Swapping residues in an antibody against a DUF2164 protein

A phenylalanine on a helix of the target, a DUF2164 domain-containing protein from Bacillota, sits where the heavy chain (HC) and light chain (LC) of an antibody Fv meet. Around it lie other hydrophobic side chains and an acidic loop. Every structure and outcome here is computed from models of the interface rather than measured.

Target sequence: MKAIELGNELKQDAIGSIKRFFQQERDEELSDFQAATILEFILAELAPPIYNQALADAHTLMSKQIEELYGLQKYPRSSLERLKK

Starting antibody: VH: QVQLVQSGAEVKETGESLNISCKVSGNSFTINWISWVRQMPGNGLEWMGRIFPGTSSINYRPSFQGHVTISADKSTSTAYLQWRSLKASDTAMYYCARINFGFDSSGHFYQALAIWGQGTMVTVSS VL: EIVMTQSPLTLPVTPGAPASISCRSSQSLRGGKSPNSLDWYLQKPGQSPQLLIYLASNRASGVPDRFSGSGSGTDFTLKISRVEAEDVGVYYCMQMLYGPDFGQGTRLEIK

Structure prediction before any mutation:
């Protein structure tokens, strides 16, 4: 099973977010090294359920669009006469 | 209870490759950082780098980057330290250690090398 | 890299006497109002290192209360109130704020 990987720019953004949280909420100045310790745990344990929920939402949306395509079906006039019964 | 069990002592010649291992017991291998620490004969301790097995993220001390490779195998709960070409100066004791991190009683973040392997002696002759 | 300097490098102590080991860092190990990210380790003869103190003053689990750590910023001290024979070994300070750096070690000996 592959872990969720962040590109370098997103990883640096995530490290920054962790540092801001500690500064704002705990008056605690973390280094990049300390924040990276926490980030990898988040990516391994917390990110997968979030990722999977996003997949489920996307699947629901796509399924709805596929069903709407069936609403565009055309029927022969003889077939429509049978349905009026 | 977590234990770190390292592979046995190695006697090698310069230019040979080597892979030494650190097997971590228990079910927490993928969610904890594993560090490697070198101790040259008669000298102190040097941190070499660490790996987070769950994501394969690695941090190297700059002086070791390019000289060793740190890796992990999640299926066997084993971390590795590898050399492509050994030098006589690689003669040393090598420890693996697990970083424990958390918050102290006052809620402050900490991390420490809390659990250590028994060490692997590597001897490289010219 | 942060240079960690310990003194003394060798410390002969009479059994039952107190001992004090100094560690000085080239940079402050305090981030704002955070506790100092300074740890102490003991390596007994023939053994792996073991954690004694973390965040400058917190004893690790199972460490006797005769061990205490203090200091802040750049100057730190490990004290042993009454040295016992089992305390023989090499003591290392280590900074954990950045990529870790160990001090050169202090060898405690019974004289």
């Amino acid at each position: 099973m592959k872990a969720i990987e962040l590109g370098n720019e997103l990883k640096q953004d995530a490290i920054g977010s962790i540092k801001r949280f500690f500064q704002q909420e705990r008056d605690e100045e973390l280094s990049d090294f300390q924040a990276a310790t926490i980030l990898e745990f988040i990516l391994a344990e917390l990110a997968p359920p979030i990722y999977n929920q996003a997949l489920a939402d996307a699947h629901t949306l796509m399924s709805k669009q596929i069903e709407e395509l069936y609403g565009l079906q055309k029927y022969p006039r003889s077939s429509l006469e049978r349905l009026k019964k | 209870q977590v234990q770190l069990v390292q592979s046995g002592a190695e006697v090698k010649e310069t230019g040979e490759s080597l892979n030494i291992s650190c097997k971590v017991s228990g079910n927490s291998f993928t969610i904890n950082w594993i560090s490697w620490v070198r101790q040259m004969p008669g000298n102190g301790l040097e941190w070499m780098g660490r790996i987070f097995p769950g994501t394969s993220s690695i941090n190297y001390r700059p002086s070791f980057q390019g000289h060793v490779t740190i890796s992990a195998d999640k299926s066997t709960s084993t971390a590795y330290l590898q050399w492509r070409s050994l030098k006589a100066s690689d003669t040393a004791m090598y420890y693996c250690a697990r970083i424990n991190f958390g918050f102290d009683s006052s809620g402050h973040f900490y991390q420490a090398l809390a659990i250590w392997g028994q060490g692997t002696m590597v001897t490289v002759s010219s | 890299e942060i240079v960690m300097t310990q003194s003394p490098l060798t410390l002969p102590v009479t059994p039952g006497a107190p001992a004090s080991i100094s560690c000085r860092s080239s940079q402050s190990l305090r981030g704002g109002k955070s506790p100092n990210s300074l740890d102490w380790y003991l390596q007994k003869p023939g053994q792996s290192p073991q954690l004694l103190i973390y965040l400058a003053s917190n004893r690790a689990s199972g460490v006797p209360d005769r061990f205490s750590g203090s200091g802040s910023g750049t100057d730190f001290t490990l004290k042993i109130s009454r040295v016992e024979a089992e305390d023989v070994g090499v003591y290392y300070c280590m900074q954990m704020l950045y990529g870790p750096d160990f001090g050169q070690g202090t060898r405690l000996e019974i004289k």

Numbering runs sequentially along each chain. Each mutant is made from and compared with the parent sequence, the best design up to that point.

Is LC Y98H harmful or helpful to the complex? Neither; it is predicted to be roughly neutral. The CDR-L3 tyrosine rests against target S31, while the smaller histidine only grazes S31 and F33. HC contacts gained with target R26 and E28 may compensate. The parent sequence stays.

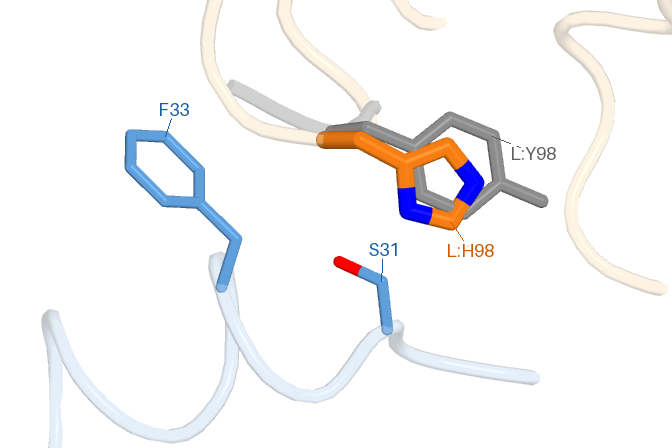
LC Y98H near target S31 and F33, with the old side chain gray, the new one orange and target residues blue. Dashes in these pictures mark polar contacts in a single prediction; only those that persist from model to model count as bonds in the text.

Would HC Q111E/LC G31L be a gain or a loss for binding? Neither one, as modelled, and the pair is not kept. In CDR-H3, glutamate has glutamine's shape and preserves its contact with target F33 and hydrogen bond to T37. The CDR-L1 leucine covers target E29, L30 and S31, but LC K33 loses its packing against target D27.

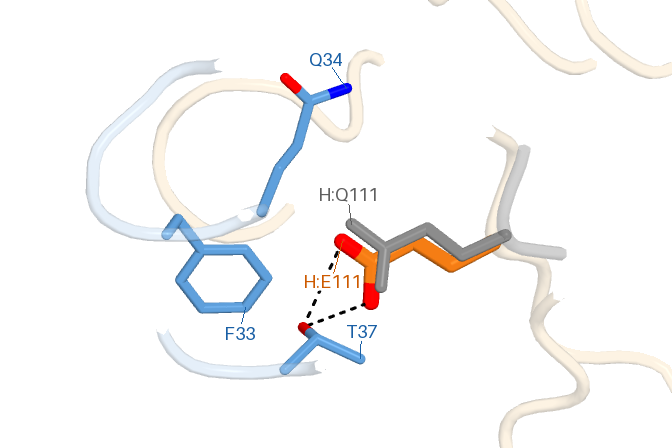
HC Q111E beside target F33, Q34 and T37.

If we make HC F103I/F109S, do we lose affinity? Yes, predicted affinity falls. In CDR-H3, HC F103 meets target F22, and HC F109 lies across target L30, Q34, T37 and I38. Isoleucine merely brushes target R26, and serine trades the ring's packing for another hydrogen bond to target E28. Lost hydrophobic burial is the likely cost, and both phenylalanines stay.

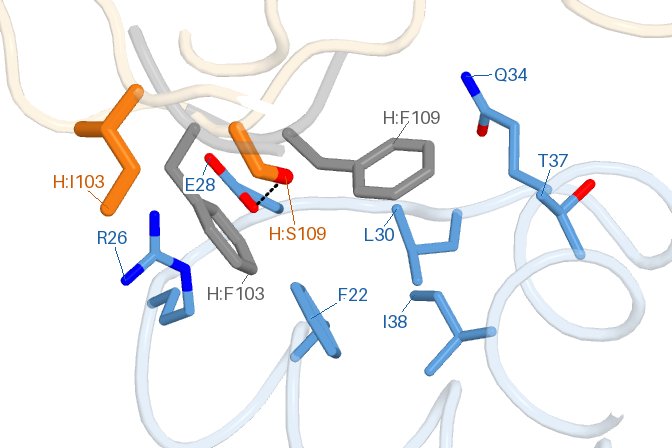
HC F103I/F109S with target F22, R26, E28, L30, Q34, T37 and I38.

Does LC L97M undermine what the parent sequence does well? No, it keeps pace in the prediction, without replacing it. This CDR-L3 position still bonds to target S31 through its backbone. The longer methionine reaches target Q34, but LC S37 loses its hydrogen bond there, one of several exchanges that may cancel out.

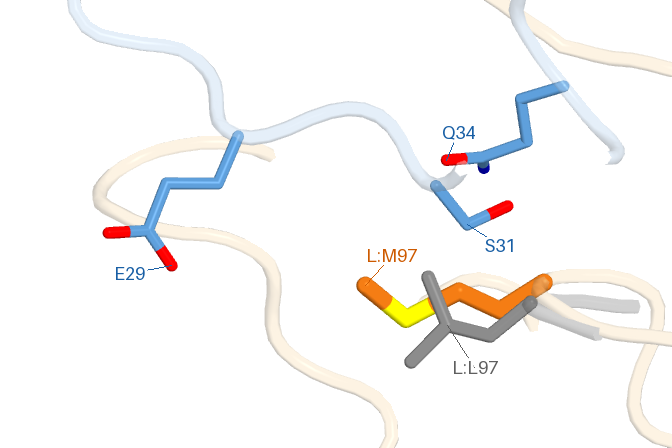
LC L97M near target E29, S31 and Q34.

Does HC S57G make the association less stable? No, computed stability is about the same. Glycine gives up the CDR-H2 serine's hydrogen bond to target E40, while nearby HC T55 gains packing against that glutamate. The bond seems dispensable here, though serine is retained.

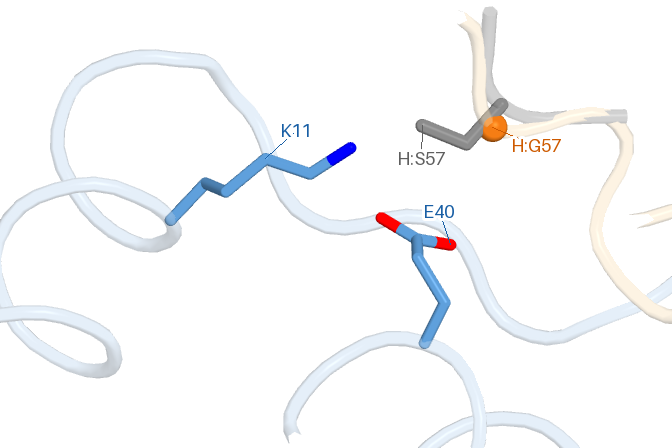
HC S57G beside target K11 and E40.

How would LC S37Y/P100Y change engagement with the target? It strengthens predicted engagement, and this mutant becomes the parent sequence. The CDR-L1 serine hydrogen-bonds to target Q34; tyrosine instead lays its ring against Q34 and E28 and bonds to E28. In CDR-L3, tyrosine replaces proline against target F33. Longer reach and aromatic pairing could each help, but their shares are not separable.

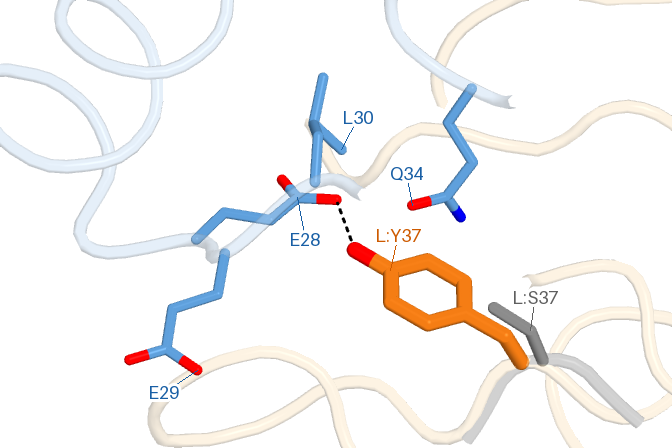
LC S37Y among target E28, E29, L30 and Q34.

Is HC F101W/LC L97V harmful or helpful to the complex? Helpful, the models say, and both swaps are carried forward. The CDR-H3 phenylalanine touches target T37 and F41, and the broader tryptophan also meets I38. Valine keeps the backbone bond to target S31. Fuller coverage of the helix is a plausible reason, although valine may contribute.

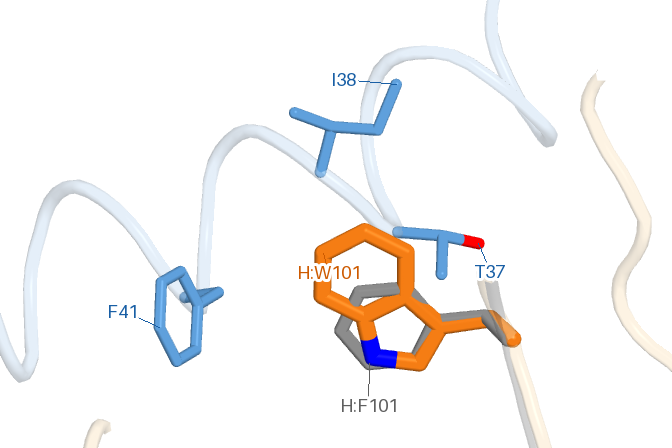
HC F101W against target T37, I38 and F41.

Would HC W101F/LC Y100P be a gain or a loss for binding? A predicted loss, so the parent sequence stands. Phenylalanine touches the same target residues as tryptophan, even I38, and proline still meets target F33. However, HC Q111 shifts its packing from target F33 and Q34 to T37. The size of the contact surface may matter more than which residues are reached.

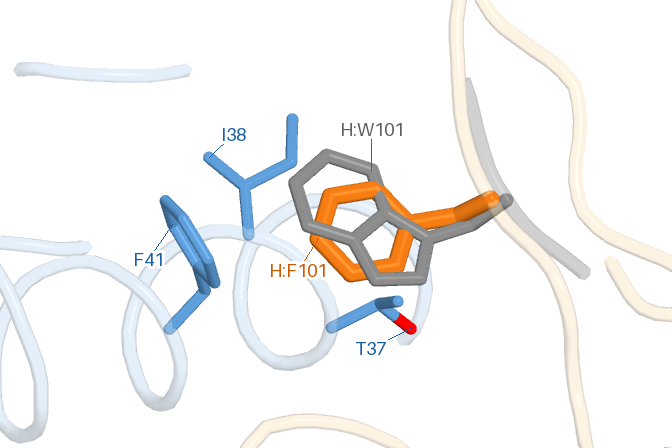
HC W101F against target T37, I38 and F41.

If we make HC I31V/LC G99E, do we lose affinity? Yes, modelled affinity falls, and neither swap is kept. The shorter valine in CDR-H1 still touches target E45, and glutamate in CDR-L3 presses against target F33, which glycine only skims. A charge beside that hydrophobic ring may be costly, as may losing glycine's flexibility or isoleucine's bulk.

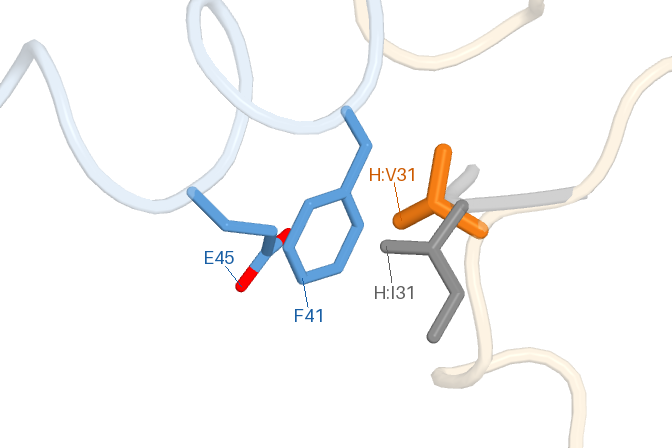
HC I31V near target F41 and E45.

Does HC I99T undermine the parent sequence's fit? No, it is predicted to build on it, and becomes the new parent sequence. Neither residue at this CDR-H3 position makes steady contact with the target, so the effect is presumably indirect. The hydrogen bond from HC W33 moves from the backbone of target T37 to its side chain, HC R50 loses its bond to that threonine, and HC S57 gains one to target K11.

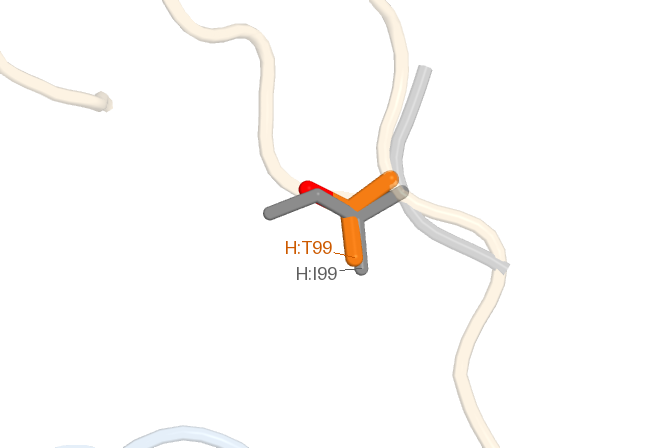
HC I99T, with no target residue close enough to draw.

Does HC H108Q/LC G99L make the association less stable? Yes, the computed association is far less stable, and the mutant is dropped. The CDR-H3 histidine leans on target E28, whereas glutamine hardly reaches E28 or R26. Leucine adds bulk against target F33. Both mutants replacing LC G99 do worse, suggesting little room there, though each carries another swap.

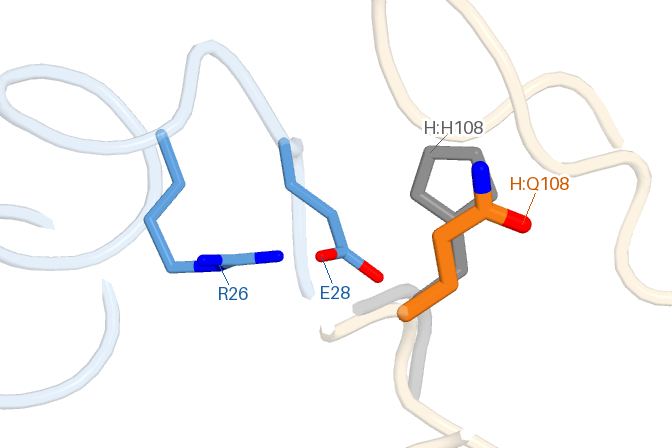
HC H108Q near target R26 and E28.

How would HC R50F change engagement? It weakens predicted engagement, so arginine stays. This CDR-H2 arginine both lies against target F33 and hydrogen-bonds to its backbone. Phenylalanine keeps the packing but has no donor for the bond, which probably explains part of the loss.

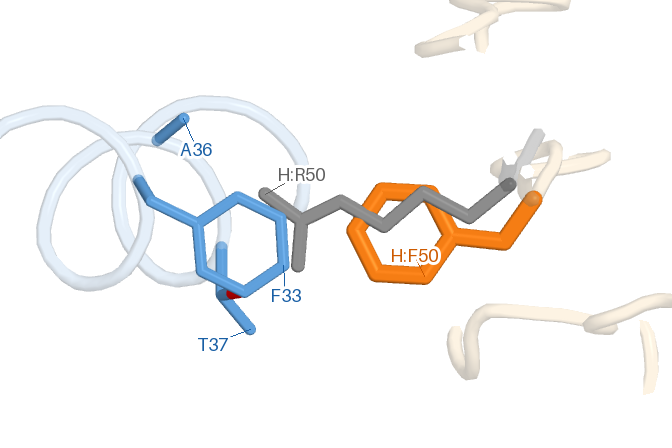
HC R50F beside target F33, A36 and T37.

Is HC Q111N/LC V97L harmful or helpful to the complex? Harmful, by prediction, and it is set aside. Glutamine touches target F33 and Q34 and bonds to T37; asparagine, a carbon shorter, loses the bond and scarcely reaches the helix. Leucine keeps the backbone bond to target S31 and adds packing there, so the shortened HC side chain is the likelier cause.

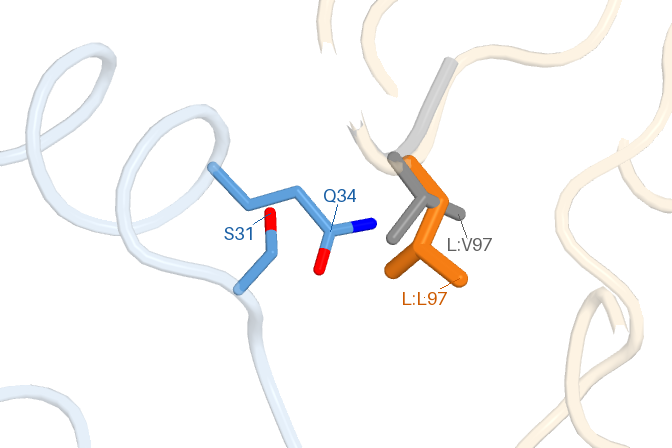
LC V97L near target S31 and Q34.

Would HC T30D be a gain or a loss for binding? A computed loss, and threonine remains. It sits in CDR-H1 at the fringe of target A44 and E45, while aspartate makes no lasting contact. Repulsion from the acidic E45 is a reasonable inference.

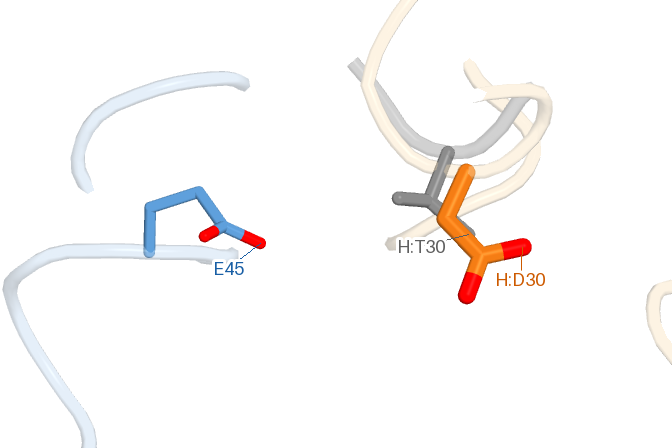
HC T30D near target E45.

If we make HC W101F/Q111E, do we lose affinity? Yes, affinity is expected to fall, leaving the parent sequence unchanged. Phenylalanine still meets target T37 and F41, while glutamate keeps the T37 bond but loses packing with F33 and Q34. HC Q111E appears in an earlier neutral pair and HC W101F in a losing one, which casts suspicion on the smaller ring without clearing glutamate.

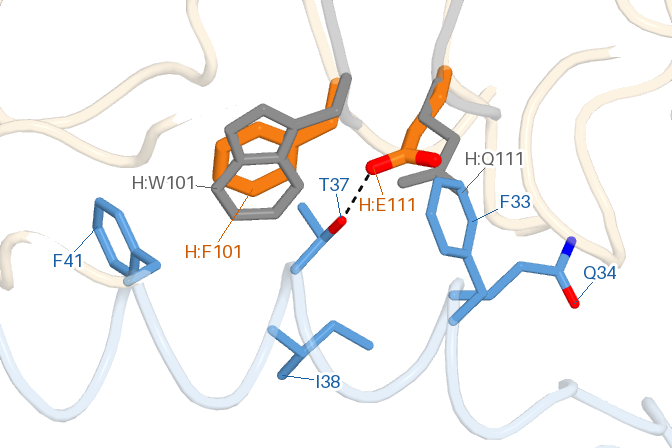
HC W101F/Q111E with target F33, Q34, T37, I38 and F41.

Does HC F103N undermine what the parent sequence does well? Yes, in the models it does, so phenylalanine is kept. Its ring rests against target F22, which the small, polar asparagine only brushes. This single swap supports the idea that the aromatic contact matters, as the mutant containing HC F103I suggests.

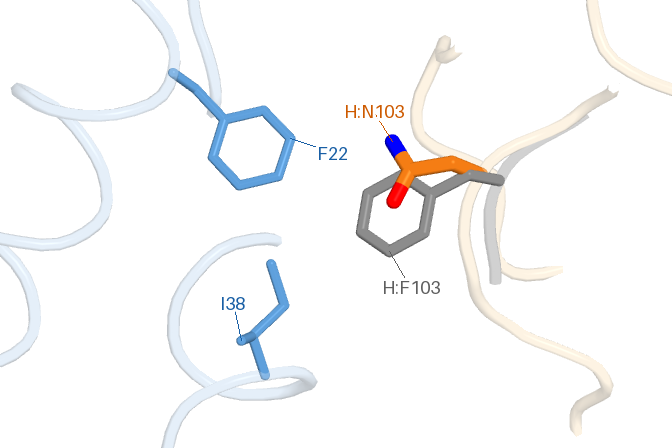
HC F103N near target F22 and I38.

Does HC I31Y/LC G32S make the association less stable? Yes, predicted stability drops, and the pair is not adopted. Tyrosine meets target F41 and E45 just as isoleucine does, and serine in CDR-L1 loses glycine's faint contact with target D27 and E29. These small differences do not clearly explain the result.

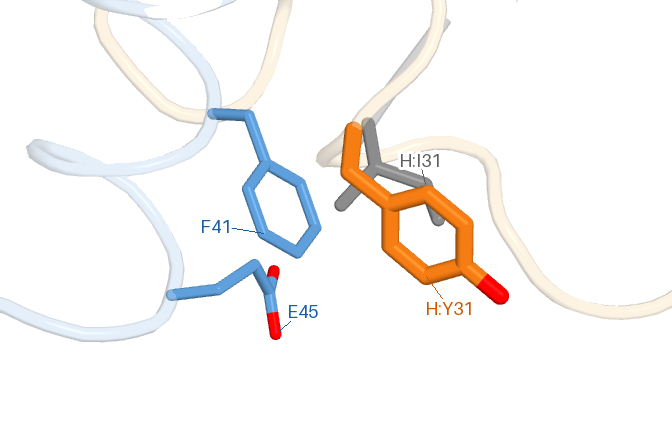
HC I31Y beside target F41 and E45.

The best design overall carries HC I99T/F101W and LC S37Y/L97V/P100Y. It is predicted to be far better than the starting antibody, with a confidently modelled interface.

Final sequence: VH: QVQLVQSGAEVKETGESLNISCKVSGNSFTINWISWVRQMPGNGLEWMGRIFPGTSSINYRPSFQGHVTISADKSTSTAYLQWRSLKASDTAMYYCARTNWGFDSSGHFYQALAIWGQGTMVTVSS VL: EIVMTQSPLTLPVTPGAPASISCRSSQSLRGGKSPNYLDWYLQKPGQSPQLLIYLASNRASGVPDRFSGSGSGTDFTLKISRVEAEDVGVYYCMQMVYGYDFGQGTRLEIK

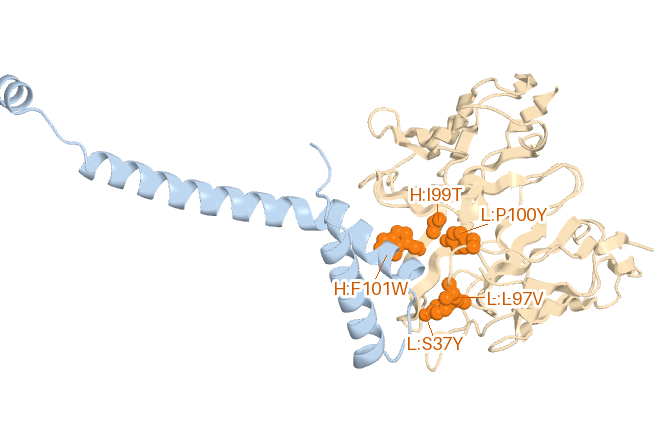
The final complex, with the target pale blue, the binder pale orange and side chains that differ from the start as orange spheres.

What does this target want from a binder? The predictions favor aromatic cover for its hydrophobic surface: HC W101 over target T37 and F41, HC F103 against target F22, HC F109 across target L30 and I38, and LC Y100 beside target F33. They also favor polar side chains long enough to pack and hydrogen-bond at once: HC R50 to the backbone of target F33, HC Q111 to target T37, and LC Y37 to target E28. Behind the interface, they prefer threonine to isoleucine at HC 99. Single swaps support HC R50, T99 and F103; the other preferences are inferred from pairs.

The predictions argue against trading those rings for smaller side chains, shortening HC Q111, or putting an acid at HC 30 near target E45. More tentatively, they favor keeping HC H108 against target E28 and avoiding bulk or charge at LC G99 beside target F33.